Side-chain recognition between a minibinder and a TonB family protein

The target is a TonB family protein from Verrucomicrobiota, possibly a single domain of it: MDGTNTARGRPSGSAASSQPAWYGSMLHDRFFGEWVQPKTALPTGAKMSTLVQLRIESDGRVSIFTIARSSGNIVVDESVAAVAKRVTRVDPPPAGLAIAGHYDVKINFELSVE

The starting binder is: MSEEEELLAEFAEAQIEWFRAYMRARKRNPKLRGAYALIDGDASISDEEFLALIEEIKREVEEE

In silico complex, binder last:
């Protein structure tokens, strides 16, 4: 039933949780939650990843989404690009992360077929 | 040190810690295979350095 186990939206772990910790967790959940992994299109044992660079504006818009390193598999890369079409806005970066009005991040979308 | 630099360093540390925990959980449960959002709090590192960091962390967890 449970496609995701999002029992804890809040970044309130016992370690010194801070505003940056919740923001990273939010980004992960947003991008993972929209990724439809194309496992049936891949051979058993395949391990590949698509590296993405993106820019988040201070208002939360995702203004740049670029595949910086292809997985070598067009189906996988297209599945990652589809995430970009669905995640065009995220929560705005907390004060201090949006240096020069934007926050640049890298995300590695890794898929292992097993 | 500026508050902005401090915040970026805290973010990077939190993401590395999160990624280690995720790799440990994945070791126990293969159904957690999928996207990793290792988010770079140090925007100055290259794509190659970022990918190398990911592989280093994965190796460290595998050797535990």
């Amino acid at each position: 039933m449970d496609g995701t186990n999002t029992a804890r939206g809040r970044p309130s772990g016992s370690a010194a949780s801070s505003q940056p910790a919740w923001y990273g967790s939010m980004l992960h959940d947003r991008f993972f939650g929209e990724w439809v992994q194309p496992k049936t299109a891949l051979p058993t044992g395949a391990k590949m990843s698509t590296l993405v660079q993106l820019r988040i504006e201070s208002d939360g818009r995702v203004s740049i989404f670029t595949i910086a390193r292809s997985s070598g598999n067009i189906v996988v890369d297209e599945s990652v690009a589809a995430v970009a079409k669905r995640v065009t806005r995220v929560d705005p970066p907390p004060a201090g992360l949006a240096i020069a009005g934007h926050y640049d991040v890298k995300i590695n979308f890794e898929l292992s077929v097993e | 040190m500026s508050e902005e630099e401090e915040l970026l360093a805290e973010f990077a540390e939190a993401q590395i810690e999160w990624f280690r925990a995720y790799m440990r959980a994945r070791k126990r449960n293969p159904k957690l295979r999928g996207a990793y959002a290792l988010i770079d709090g140090d925007a100055s590192i290259s794509d190659e350095e970022f990918l190398a960091l990911i592989e280093e962390i994965k190796r460290e967890v595998e050797e535990e």

All structures and binding effects described here are inferred by computation rather than observed.

The first mutant changes binder glutamate 4 to glutamine, alanine 35 to glycine, tyrosine 36 to histidine and aspartate 40 to threonine, and predicted binding rises. Gln4 adds a hydrogen bond to the backbone of target Gly96. Gly35 gives up packing against target Phe32, Trp35 and Phe109, and its backbone bonds to Gln37. The binder's strand pairs differently, with the backbones of His36, Leu38 and Thr40 bonding to target Glu110, Asn108 and Lys106. This pairing may explain the gain, but no single mutation can be credited. The mutant becomes the running best.

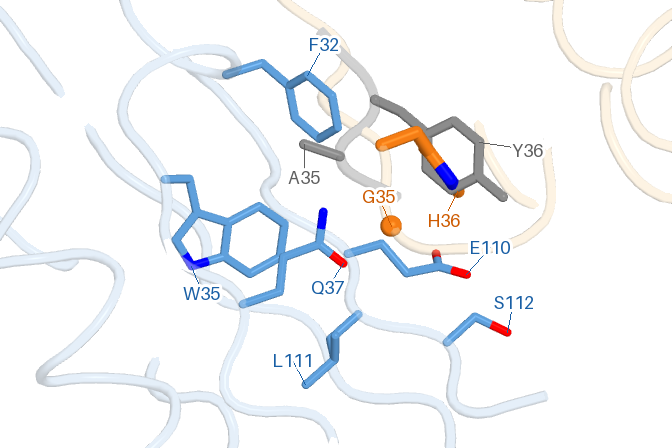
Alanine 35 to glycine and tyrosine 36 to histidine near target Phe32, Trp35, Gln37 and Glu110, with the old binder laid onto the new pose, old side chains gray, new ones orange and target residues blue. Each close-up shows one of several predicted models, with close polar atoms joined by dashes; the text goes by what most predictions agree on, which may be fewer bonds.

Next, leucine 7 to isoleucine is examined in the binder's first helix. Predicted binding is essentially unaffected. Leucine touches target Pro20, Gly96 and Leu97, whereas isoleucine keeps only Gly96, so the lost contacts seem to matter little. The running best stands.

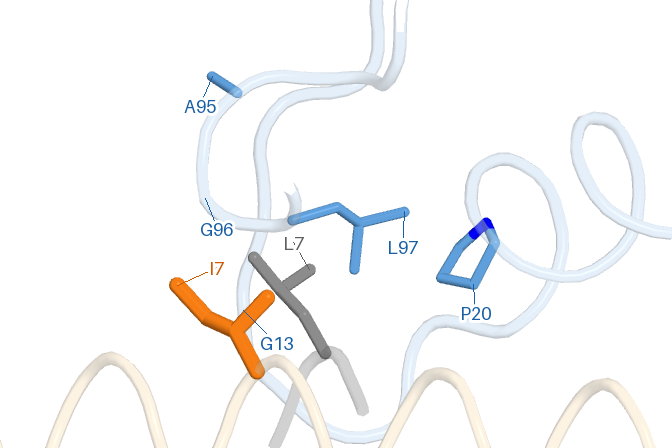
Leucine 7 to isoleucine, with target Pro20, Gly96 and Leu97.

Leucine 7 to isoleucine together with alanine 9 to arginine appears beneficial to modelled binding. Ile7 rests on target Gly96 and Leu97, and binder Leu8 regains a contact with target Ile99. Since isoleucine alone is neutral, the arginine seems to make the difference, yet position 9 has no steady target contact before or after, and any effect is presumably indirect. Both mutations are carried forward.

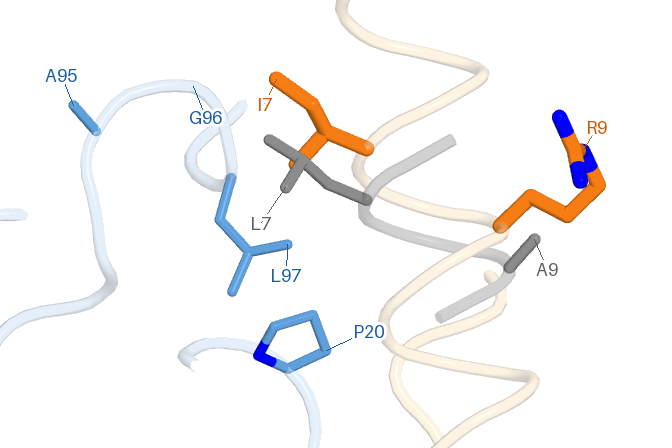
Leucine 7 to isoleucine and alanine 9 to arginine, with target Pro20, Gly96 and Leu97.

The mutant with glycine 41 to aspartate and isoleucine 54 to glutamate is predicted to bind worse. In a binder loop, Asp41 packs against target Tyr103, which glycine only grazes. In the second helix, Glu54 gains a hydrogen bond to target Asn108 but brings its negative charge close to Glu110. Repulsion may contribute, though the two effects cannot be separated. Neither mutation is kept.

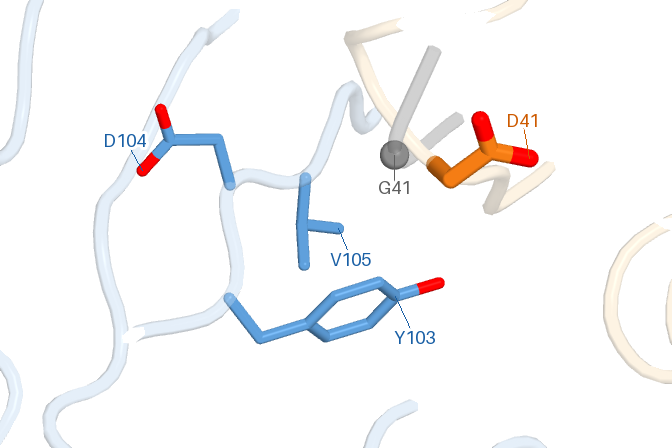
Glycine 41 to aspartate, with target Tyr103, Asp104 and Val105.

With isoleucine 45 to glutamine and isoleucine 54 to glutamine, computed binding falls below the running best. Loop residue 45 trades packing on target Lys106 for a backbone hydrogen bond, and Gln54 bonds to target Asn108. No charge is introduced this time, which suggests that the new polar contacts do not repay the loss of nonpolar surface at one or both sites. The isoleucines stay.

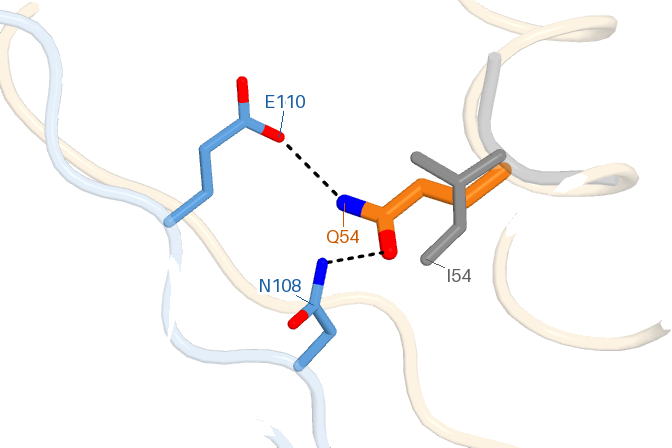
Isoleucine 54 to glutamine, with target Asn108 and Glu110.

Histidine 36 to tyrosine restores the starting residue in the binder's strand. Predicted binding is diminished. Tyrosine keeps the backbone bond and packing with target Glu110 and even adds a hydrogen bond to it, so the local contacts do not explain the decline. Farther away, binder Phe11 loses touch with target Gln19 and Pro94 while gaining Tyr103. Histidine is retained.

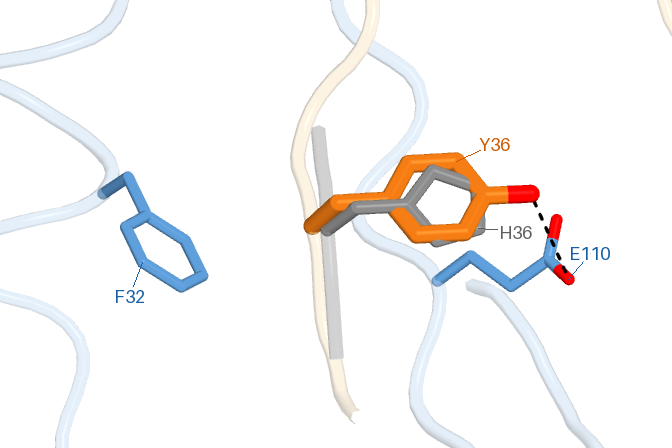
Histidine 36 to tyrosine, with target Phe32 and Glu110.

Leucine 38 to alanine, in the same strand, appears strongly beneficial in the prediction. Either residue meets the target through backbone hydrogen bonding with Asn108, so no new contact accounts for the gain. A smaller side chain may let the strand settle more comfortably against its partner. This mutant becomes the running best.

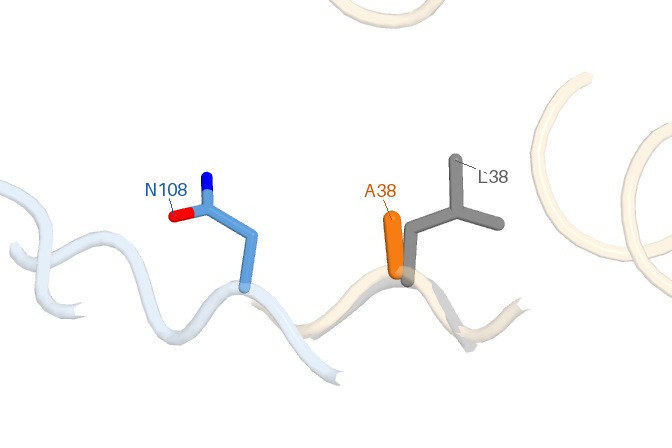
Leucine 38 to alanine, with target Asn108.

A mutant combining isoleucine 7 to threonine, glutamine 15 to threonine, tryptophan 18 to tyrosine and isoleucine 39 to glutamine is expected to bind far worse. It cannot be placed on the target with confidence, so its contacts are unknown. In the running best, Ile7 lies on target Gly96 and Leu97, Gln15 bonds to Tyr103, Trp18 covers His28, and Ile39 fits against Leu27, His28 and Ile107. Making these nonpolar contacts more polar is a plausible cause, but no one mutation can be blamed, and all are dropped.

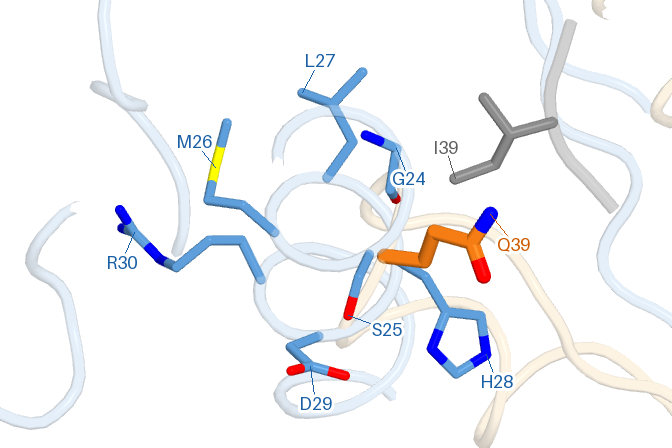
Isoleucine 39 to glutamine, with the mutant laid onto the earlier design's pose beside target Gly24, Leu27 and His28.

With histidine 36 to phenylalanine on the binder, predicted binding drops sharply. In the running best, histidine now hydrogen-bonds to target Glu110 in addition to pairing with its backbone. Phenylalanine keeps the pairing and packing but has no polar group to offer. Because tyrosine makes such a bond and still fares worse, histidine's smaller ring may matter as well. His36 stays.

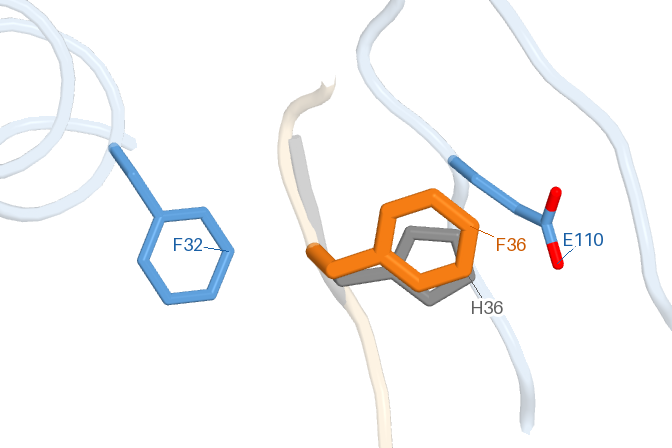
Histidine 36 to phenylalanine, with target Phe32 and Glu110.

Glycine 41 to aspartate is next examined with phenylalanine 50 to leucine. Modelled binding is greatly diminished. Asp41 gains packing and a hydrogen bond with target Tyr103. In the second helix, Phe50 covers target Leu51 and Lys106, whereas leucine only brushes Leu51. The lost packing is a likely cost, although aspartate 41 has now appeared twice in poorer mutants and may share the blame. Both mutations are discarded.

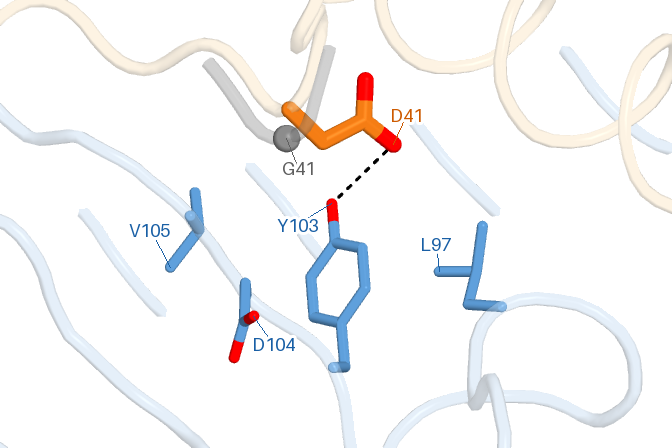
Glycine 41 to aspartate, with target Leu97, Tyr103, Asp104 and Val105.

Isoleucine 7 to leucine with alanine 38 to asparagine appears highly detrimental to predicted binding. The contacts offer no explanation, as Leu7 still touches target Gly96 and Leu97, and Asn38 still pairs with the backbone of target Asn108. Leucine and isoleucine performed alike at position 7 earlier, so suspicion falls on the larger residue at 38. The running best is unchanged.

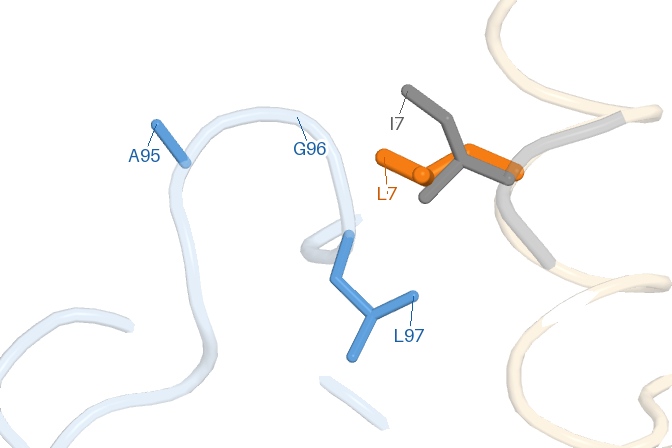
Isoleucine 7 to leucine, with target Ala95, Gly96 and Leu97.

The mutant with alanine 14 to lysine and glycine 34 to alanine is computed to bind much worse. Ala14 sits against target Pro20, while lysine finds no steady partner, and nearby binder Glu10 also loses Pro20. Loop residue 34 makes only glancing contact in either form. A long, charged side chain may unseat the first helix, or the loop may need glycine's flexibility. Neither change is kept.

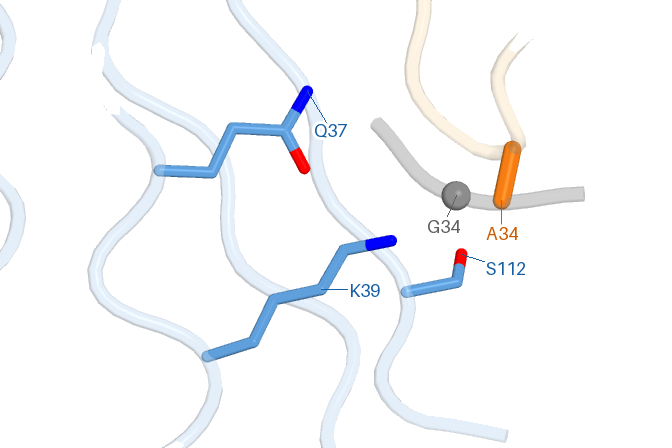
Glycine 34 to alanine, with target Gln37, Lys39 and Ser112.

Isoleucine 39 to serine takes predicted binding far below the running best. Isoleucine reaches from the binder's strand to target Leu27, His28 and Ile107, while serine scarcely reaches Val105, Lys106 and Ile107. Made alone, this mutation suggests that the largely hydrophobic patch needs a substantial nonpolar side chain. Ile39 remains.

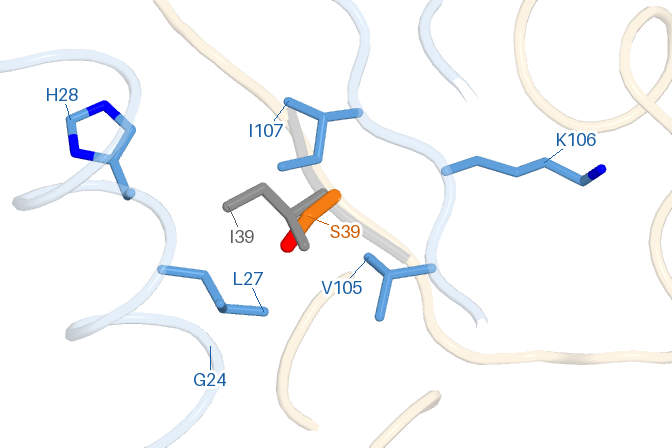
Isoleucine 39 to serine, with target Leu27, His28, Val105, Lys106 and Ile107.

Leucine 8 to phenylalanine is then examined in the first helix. Computed binding is little affected. The ring keeps leucine's contacts with target Ile99 and Tyr103 but loses Leu97. The site seems to accept either hydrophobic shape, and the running best keeps leucine.

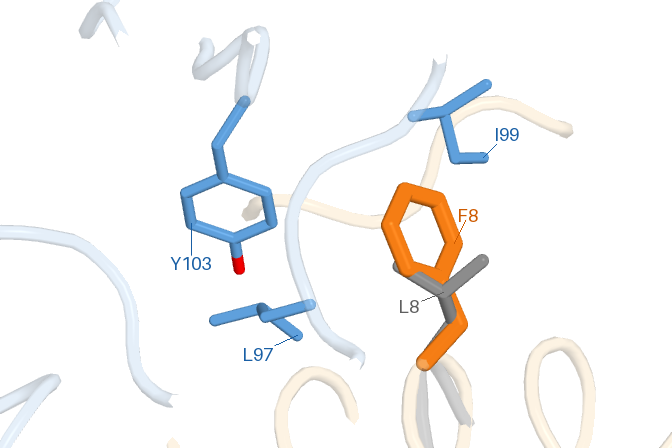
Leucine 8 to phenylalanine, with target Leu97, Ile99 and Tyr103.

Phenylalanine 50 to histidine appears very detrimental to modelled binding. Histidine still lies against target Leu51 and Lys106, but its smaller, polar ring probably suits the leucine and the lysine's hydrocarbon stem less well. Binder Thr40 also loses its packing on Lys106. Together with the leucine mutant, this points to a need for a large nonpolar ring, and Phe50 stays.

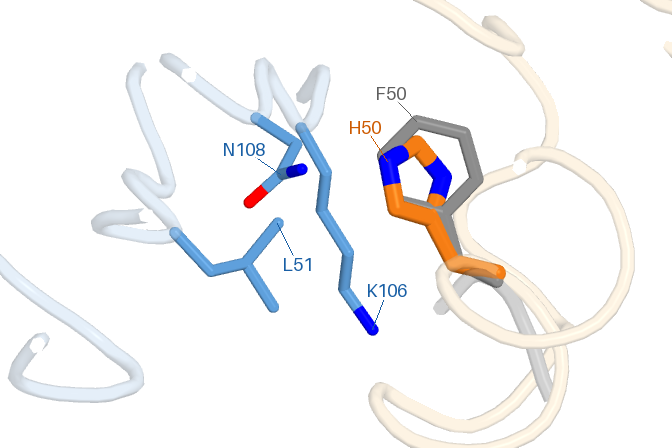
Phenylalanine 50 to histidine, with target Leu51, Lys106 and Asn108.

The alanine 38 to lysine mutant is predicted to bind much worse and is set aside. Backbone bonding to target Asn108 persists, so the local contacts again give no reason. Leucine, asparagine and lysine differ in chemistry but are all larger than alanine, which suggests that size is the issue.

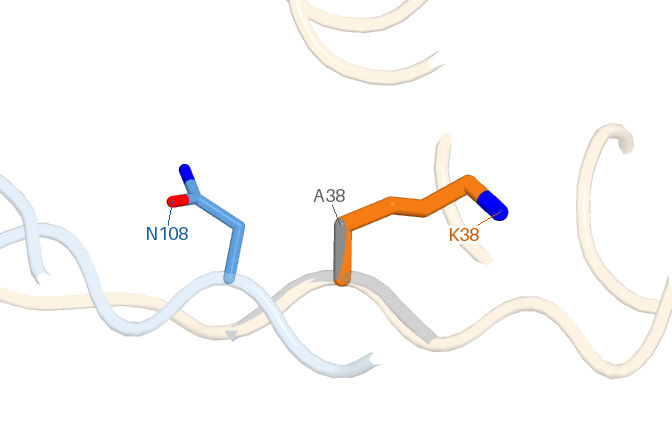
Alanine 38 to lysine, with target Asn108.

The best design overall carries Gln4, Ile7, Arg9, Gly35, His36, Ala38 and Thr40. It has a confidently modelled interface and is predicted to bind far better than the start: MSEQEEILREFAEAQIEWFRAYMRARKRNPKLRGGHAAITGDASISDEEFLALIEEIKREVEEE

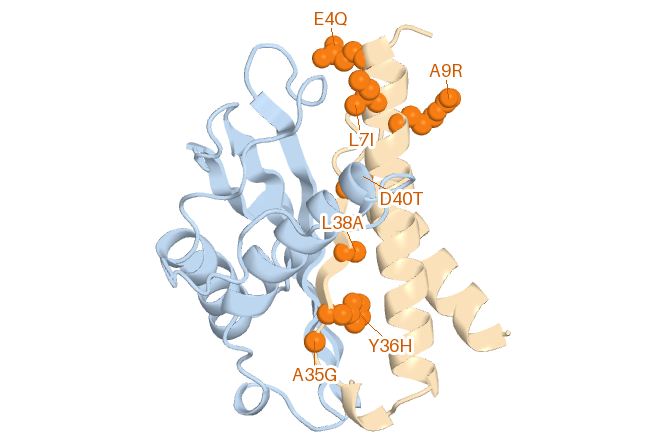
The final complex, with the target pale blue, the binder pale orange and side chains that differ from the start as orange spheres.

For this target, the predictions favor a binder strand whose positions 36, 38 and 40 pair with the backbones of target Glu110, Asn108 and Lys106. They prefer histidine at 36 to tyrosine or phenylalanine, a small alanine at 38, and a nonpolar isoleucine at 39 against target Leu27, His28 and Ile107.

In the binder's first helix, they favor hydrophobic residues at 7 and 8, with some freedom of shape, facing target Gly96, Leu97, Ile99 and Tyr103. Binder Phe11, never varied, packs around target Pro20 and Tyr23, and Arg9 seems to help indirectly. The second helix does best with Phe50 over target Leu51 and Lys106, while its untested Asp47 and Lys58 form salt bridges to target Lys106 and Glu110.

The predictions weigh against bulk at binder position 38 and against smaller, polar residues at 39 and 50. With less certainty, since these were changed only in combination, they also disfavor lysine at 14, alanine at 34, aspartate at 41 and polar residues at 45 and 54. An added hydrogen bond is not by itself a sign of better predicted binding.